Designing a minibinder against an archaeal Ssb-like protein

The target is the single-stranded DNA binding protein Ssb-like OB fold domain-containing protein from a Candidatus Heimdallarchaeota archaeon.

Target sequence: MKIENLQPEANFDELKVRVVSKDGPREVQSRDRTLYVWDVLVVDETGSTVLTLWGRDAAEEYKIGQVISIQNGWCKMFRDKKQISLGKVGKIFPADDDPNIPTKVPE

Starting binder sequence: NEEEEEKIDRLANDILSFIVYIVQQGDIEDKEEFGKELMDYLKEVAKEEEAKEYFKEYIEALEKMIEKAEDPEDKEFLEKLLEKVKEYAQ

A model of the two together, with the target as the first chain:
Amino acid sequence: MKIENLQPEANFDELKVRVVSKDGPREVQSRDRTLYVWDVLVVDETGSTVLTLWGRDAAEEYKIGQVISIQNGWCKMFRDKKQISLGKVGKIFPADDDPNIPTKVPE
Amino acid sequence: NEEEEEKIDRLANDILSFIVYIVQQGDIEDKEEFGKELMDYLKEVAKEEEAKEYFKEYIEALEKMIEKAEDPEDKEFLEKLLEKVKEYAQ
């Protein structure tokens, strides 16, 4: 599966992507606790999307330029843009480098 | 102005991401409490006419999540949230 094939408001089994940038953590206040969110920009050979991760240190283990495998995710739609997050059993694994995956968002 | 519109867009997207997070994270022990907090926040957001247009997107997302939900408890939670979002959108 590739980014261009993501179905909005649906689960996806796997995406292999490269980390382009990490934005966060950003505080989200709740009544009894502070939550943290990251926007991680990722690309494959078909496009780019934003991976949302929750947790103060959630994006720290993923480095700019790293290729990762996102397994069991969810694709949401916002303002005609697809964005992704982990599903209930979602996990991210390091993956072997893939020279076909760009290092930055195509212009 | 453009800066204020971008701020409202980010807020709306964060709210939607939070809805997804509540449903997708299996170890949130107090999902009902998070739901109440979200509903109170949405009630305040609904006072702003410009922010209110994003409620259509919340409704659409919730309807799709309900359709895909496999856990009856998640489905019931989402249906209650959808009812409140529709109420505040009016």

All structures and outcomes here are predictions, with each effect judged by comparing computed complexes rather than by experiment.

Problem: With the starting binder as the template, what do Glu37→Leu and Glu53→Arg do together?

Solution: The calculation shows no clear preference, and the template stays. In the binder's second helix, Glu37 lies against target Ser30 and Arg31 and hydrogen bonds to the Arg31 backbone. Leucine cannot make that bond with its side chain, but rests against target Ser30 and Arg33, perhaps an even trade. Binder position 53 makes no lasting contact in either form.

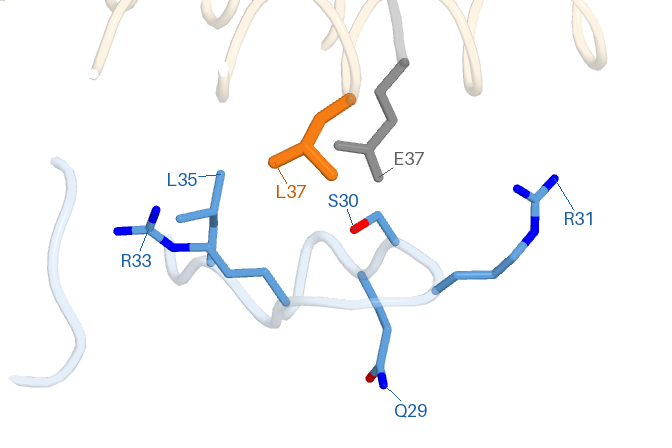
Glu37→Leu near target Ser30, Arg31 and Arg33, with the old side chain gray, the new one orange and the target's residues blue. Each close-up shows one of several predicted models, with close polar atoms joined by dashes; some don't hold up in repeat predictions, and the text doesn't count them.

Problem: What happens with Lys68→Asn, in the binder's third helix?

Solution: This mutation is favored and gives the new template. The lysine only grazes target Glu9, Ala10 and Trp74, whereas asparagine hydrogen bonds to the Glu9 backbone. Binder Gln25 also gains a bond to the backbone of target Gly87, so the benefit may come partly from how the whole binder settles.

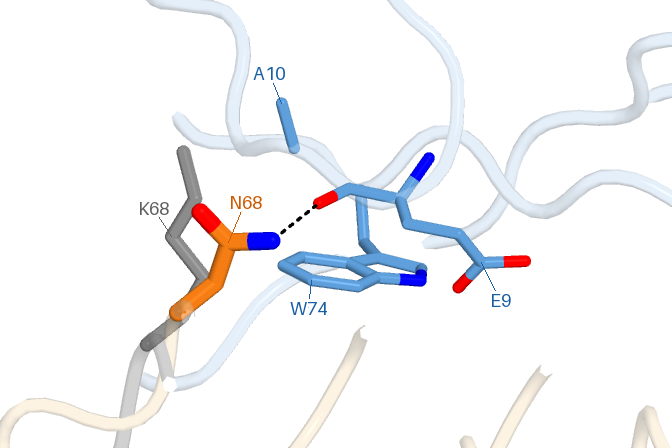
Lys68→Asn beside target Glu9, Ala10 and Trp74.

Problem: How does the binder fare with Asn13→Asp and Asn68→Lys?

Solution: The calculation strongly disfavors the pair, and we keep the template. Asn13, in the first helix, hydrogen bonds to target Lys76 and Gln83 and leans on Phe78. The mutant cannot be placed reliably, so there are no new contacts to read. Since the starting binder docks with Lys68, suspicion falls on Asp13, which lacks the amide's hydrogen bond donor, though it is not tested alone.

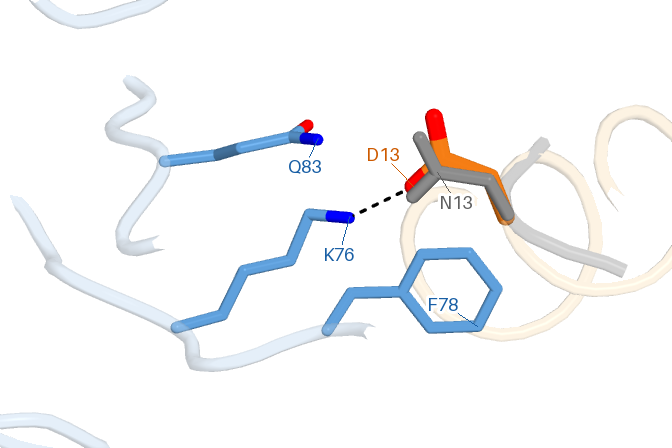
Asn13→Asp with target Lys76, Phe78 and Gln83.

Problem: What follows from combining Phe34→Asn, Glu57→Gln and Ala61→His?

Solution: This design is disfavored and set aside. Binder Glu57 forms a salt bridge with target Arg79 and hydrogen bonds to its backbone, while neutral glutamine merely brushes Phe78 and Arg79. At binder position 34, contact with target Arg33 and Leu35 gives way to a hydrogen bond with Arg33. His61 only skims target Glu9 and Met77. The lost salt bridge is a plausible cost, but the mutations cannot be separated.

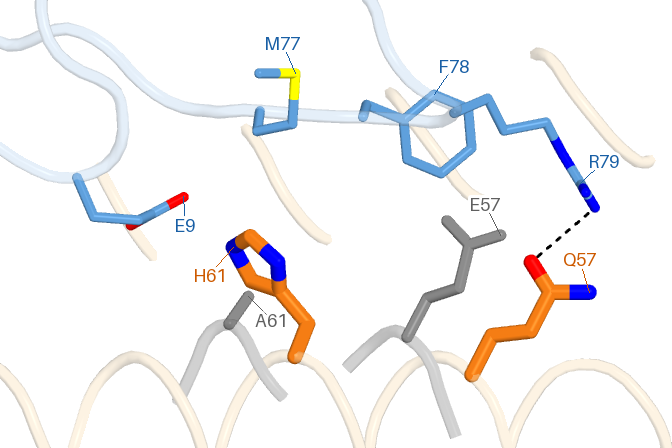
Glu57→Gln and Ala61→His near target Glu9, Met77, Phe78 and Arg79.

Problem: In the first helix, what is the effect of Arg10→Glu with Tyr21→Thr?

Solution: The pair is heavily disfavored, leaving the template unchanged. Binder Arg10 lies against target Arg26, positive beside positive, and binder Tyr21 lies against target Trp54. The mutant has no dependable modelled position. Glutamate ought to suit a neighboring arginine, so the likelier cause is that little threonine cannot cover the tryptophan as an aromatic ring does.

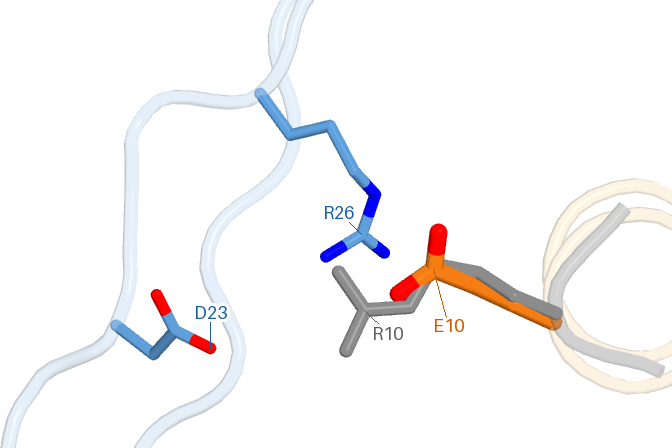
Arg10→Glu near target Asp23 and Arg26.

Problem: What about Asp9→Glu with Arg10→Gln?

Solution: The calculation favors this design, which becomes the template. Binder Gln10 still touches target Arg26, without bringing a like charge to it. Binder Glu9 keeps the aspartate's contact with target Phe78 but loses its salt bridge to Arg79. Relief of repulsion is a reasonable explanation, although neither mutation is tested alone.

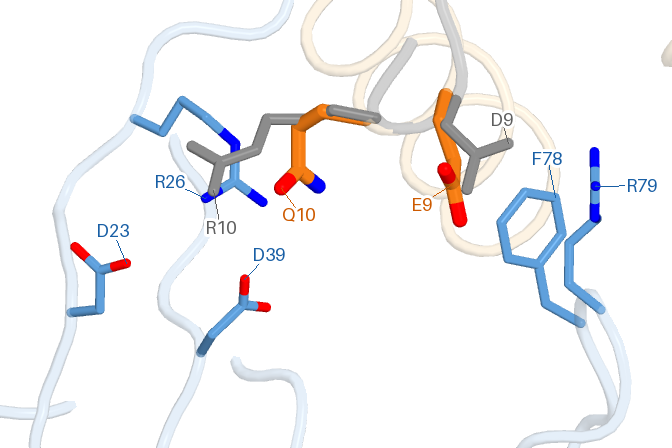
Asp9→Glu and Arg10→Gln with target Arg26, Phe78 and Arg79.

Problem: How does Ser17→Leu, midway along the first helix, compare?

Solution: It is strongly disfavored, and serine stays. Ser17 hydrogen bonds to target Lys76. Leucine gives up that bond and meets target Thr52 instead, while binder Val20 loses its contact with target Trp74. The bulkier side chain probably disturbs the close fit of this helix against the target's strands.

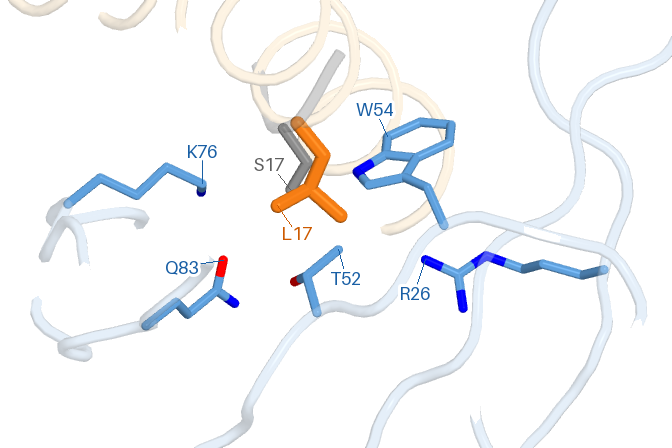
Ser17→Leu among target Thr52, Trp54 and Lys76.

Problem: What do we get from Tyr21→Trp and Glu37→Phe?

Solution: The calculation is essentially indifferent, so neither is kept. Trp21 rests on target Trp54 as tyrosine does, suggesting that either ring serves. In this template, binder Glu37 hydrogen bonds to target Ser30 and pairs with Arg33, but sits near the like-charged Asp32. Phenylalanine exchanges all this for contact with target Val28, Ser30, Arg33 and Leu35, with no evident net gain.

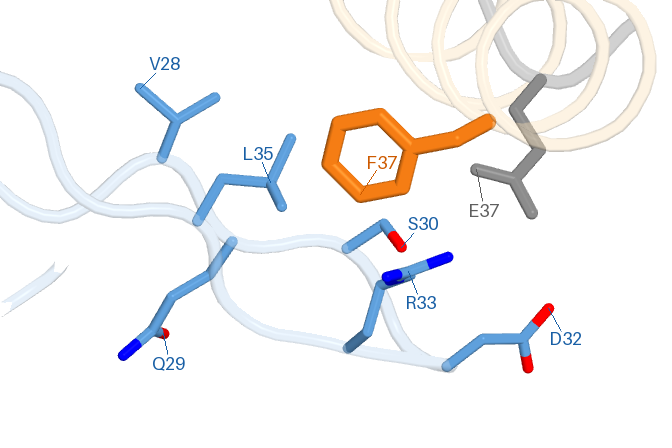
Glu37→Phe with target Val28, Ser30, Asp32, Arg33 and Leu35.

Problem: What does Ala61→Ser do in the third helix?

Solution: It is neither favored nor disfavored, and the template stands. Alanine scarcely reaches target Glu9, and the serine hydroxyl hydrogen bonds to it. Elsewhere, binder Asp40 gains a salt bridge to target Arg31 while binder Glu57 loses its bridge to target Arg79. An added hydrogen bond need not improve the whole interface.

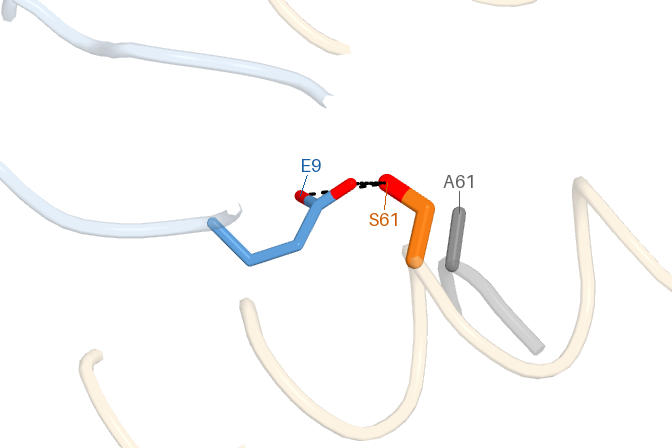
Ala61→Ser beside target Glu9.

Problem: How do Asp14→Tyr, Gln24→Leu and Asn68→Lys fare together?

Solution: They are disfavored by a wide margin and dropped. Binder Tyr14 hydrogen bonds to target Arg26 but cannot replace the aspartate's salt bridge. Binder Leu24 touches target Trp74 and Gly87 but loses the glutamine's bond to the Lys88 backbone. Lys68 retains the bond to the backbone of target Glu9. The polar losses in the first helix may matter most, though this design also reverses a favored mutation.

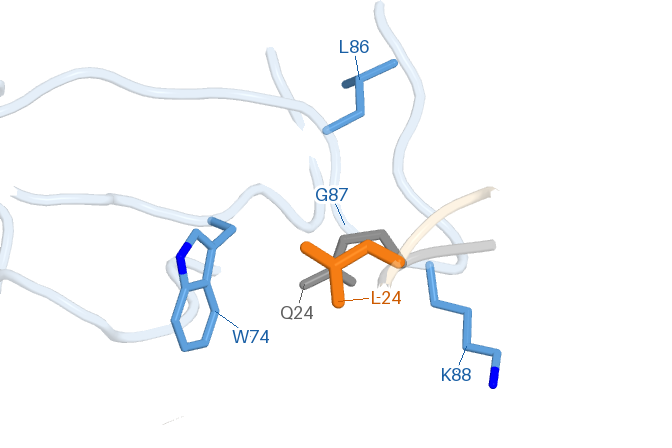
Gln24→Leu near target Trp74, Gly87 and Lys88.

Problem: What results from Glu9→Ser, Asn13→Trp and Tyr54→Met?

Solution: The calculation strongly disfavors the set, and none is retained. Binder Ser9 leaves target Phe78 and hardly reaches Arg79. Trp13 still touches target Phe78 but loses the hydrogen bonds to Lys76 and Gln83. Binder Tyr54 lies against target Phe78 and Arg79 and hydrogen bonds to the latter, whereas methionine makes no persistent contact. All the changes strip interactions from one patch, and the blame may be shared.

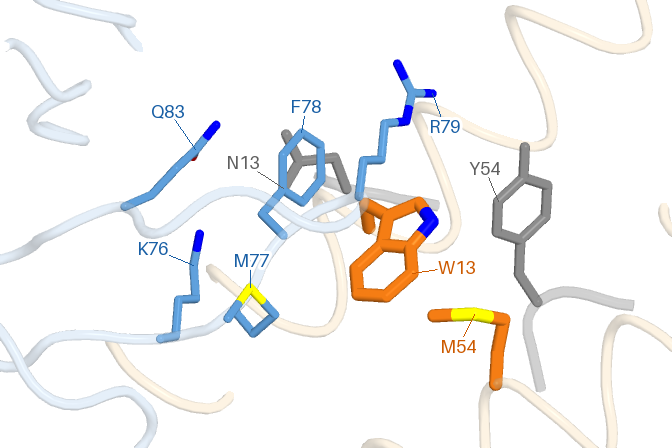
Asn13→Trp and Tyr54→Met around target Lys76, Phe78, Arg79 and Gln83.

Problem: What is the outcome of Glu37→His, Ile59→Val and Ala61→Ser?

Solution: The combination is favored, and all three enter the template. Binder His37 only lightly meets target Ser30 and Asp32, giving up the glutamate's polar bonds but also its repulsion with Asp32. Ser61 again bonds to target Glu9, and binder position 59 stays off the interface. Binder Tyr41 gains contact with target Ser30, while binder Phe34 loses touch with target Arg33. Ser61 alone changes little, and leucine and phenylalanine at 37 also remove the charge without evident gain, so the contacts leave this result largely unexplained.

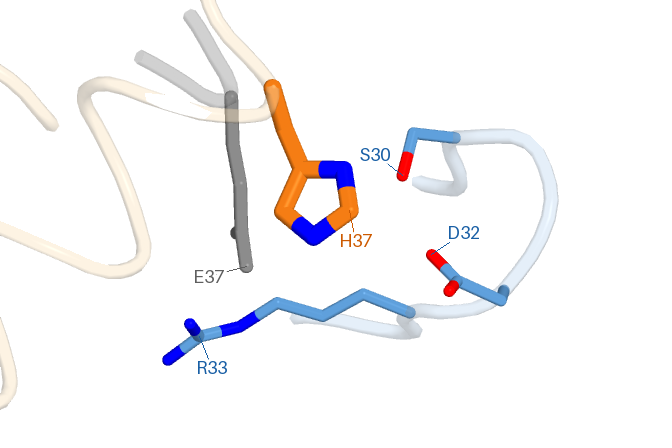
Glu37→His with target Ser30, Asp32 and Arg33.

Problem: What happens on introducing Val20→Thr and Phe34→Asp?

Solution: This design is sharply disfavored and goes no further. Binder Val20 sits against target Trp74 and Lys76, and threonine keeps only the Trp74 contact. Asp34 forms a salt bridge with target Arg33, but binder Glu33 loses its own bridge to that arginine. Placing a hydroxyl on a largely nonpolar patch may be costly, though Thr20 is not tested alone.

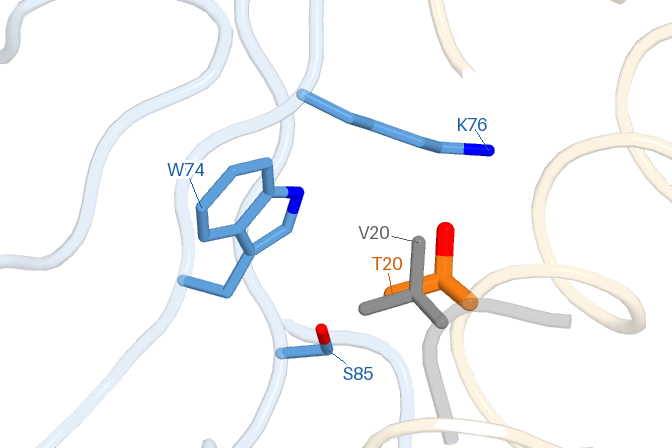
Val20→Thr beside target Trp74 and Lys76.

Problem: What if Phe34→Asp comes with Glu2→Leu and Tyr58→Phe?

Solution: The calculation disfavors this set, and the template holds. Asp34 again takes over target Arg33 from binder Glu33. Binder position 2 has no stable contact, and position 58 grazes target Phe78 with or without its hydroxyl. Binder Gln10 loses touch with target Arg26, but the contacts identify no clear cause.

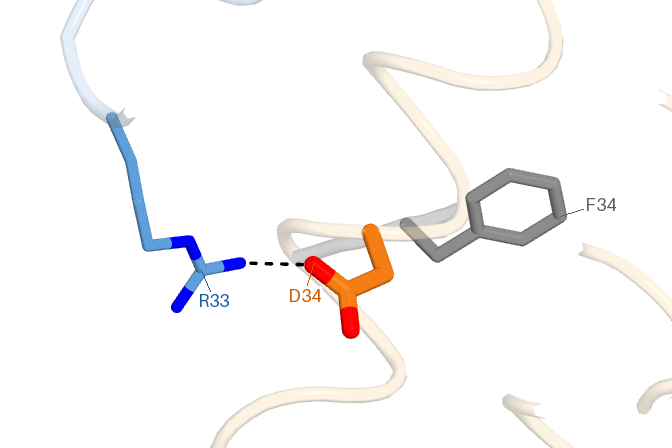
Phe34→Asp with target Arg33.

Problem: How do Gln25→Asn and Tyr58→His compare with the template?

Solution: They are strongly disfavored, so both are discarded. Binder Gln25 hydrogen bonds to the backbone of target Gly87, and asparagine, one carbon shorter, apparently cannot reach. His58 makes fuller contact with target Phe78, while binder Asn68 loses its contact with target Trp74. The missing backbone bond may contribute, but both designs that replace Tyr58 do poorly, so that position could matter too.

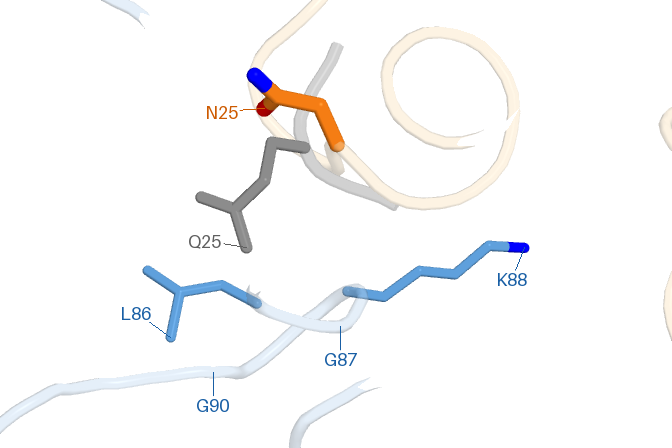
Gln25→Asn near target Leu86, Gly87 and Lys88.

Problem: What do Ala12→Ile, Asn13→Asp and Asn68→Leu bring?

Solution: The calculation comes down heavily against them, and the template is unchanged. Binder Ile12 still touches target Phe78, and binder Leu68 still touches target Trp74. Asp13 even forms a salt bridge with target Lys76 while keeping its bond to Gln83, although binder Val20 loses contact with Lys76. These contacts hardly explain so large a drop. Every design replacing Asn13 is strongly disfavored, which hints that its neutral amide matters, though other mutations always accompany the change.

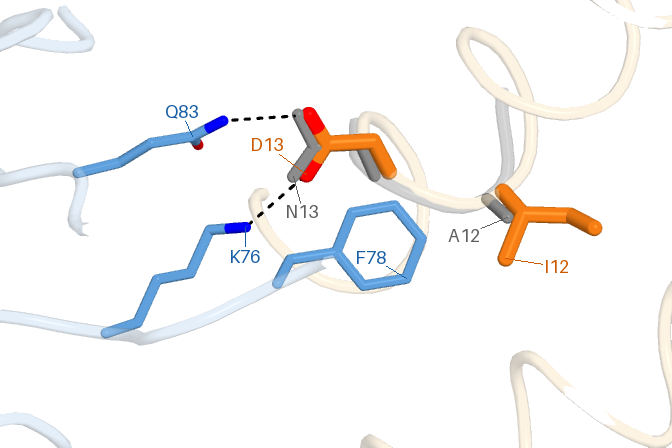
Asn13→Asp and Ala12→Ile with target Lys76, Phe78 and Gln83.

Problem: What is the effect of Phe34→Asp with Glu73→Asp?

Solution: This pair is favored and becomes the template. Where Phe34 makes no lasting contact, Asp34 forms a salt bridge with target Arg33 and a hydrogen bond to Ser30. Binder Asp30 also pairs with that arginine, and binder Lys31 no longer sits near the like-charged target Lys88. Position 73, in the binder's fourth helix, stays off the target. Acidic side chains plausibly suit this arginine, but Asp34 also appears in disfavored designs, so its value seems to depend on its surroundings.

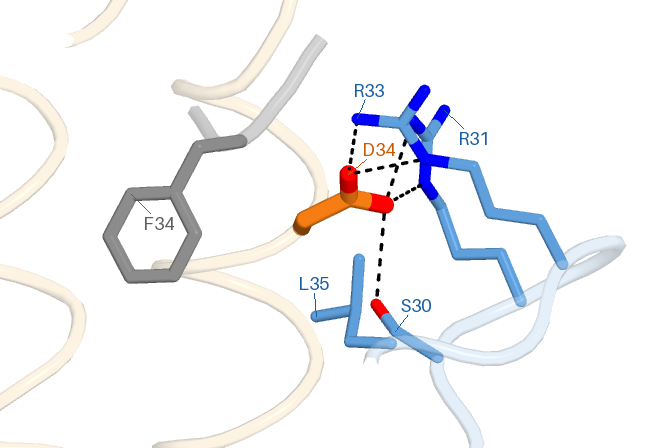
Phe34→Asp among target Ser30, Arg31, Arg33 and Leu35.

This last template is the best design overall. It carries Asp9→Glu, Arg10→Gln, Phe34→Asp, Glu37→His, Ile59→Val, Ala61→Ser, Lys68→Asn and Glu73→Asp. The calculation strongly favors it over the start and predicts its interface with confidence.

Final binder sequence: NEEEEEKIEQLANDILSFIVYIVQQGDIEDKEEDGKHLMDYLKEVAKEEEAKEYFKEYVESLEKMIENAEDPDDKEFLEKLLEKVKEYAQ

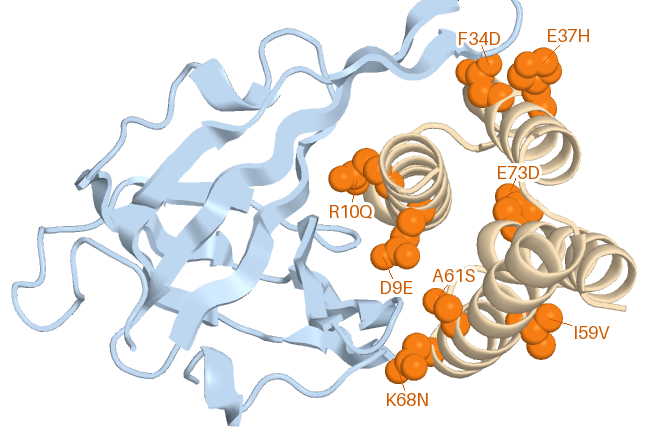
The final complex, with the target pale blue, the binder pale orange and side chains that differ from the start as orange spheres.

What, then, does this target want? The predictions favor a first helix that fits closely against its exposed aromatic residues. That means an aromatic ring at binder position 21, alongside Phe18, on target Trp54, nonpolar Val20 on target Trp74, and a small serine at 17. They favor Asn13 bonding to target Lys76 and Gln83, and glutamines at 24 and 25 long enough to reach the target backbone at Lys88 and Gly87.

Around this core, the favored design uses binder Tyr54 and Glu57 to hold target Phe78 and Arg79, and asparagine rather than lysine at 68, near target Trp74. Target Arg26 is met by acidic Asp14 and neutral Gln10, and target Arg33, in the right setting, by Asp34. Binder position 37 accepts varied side chains.

The predictions argue most directly against leucine's bulk at 17. On evidence from combined mutations, they also discourage replacing Asn13, shrinking Tyr21 or Gln25, making position 20 polar, and giving up the polar bonds of Asp14, Gln24, Tyr54 or Glu57.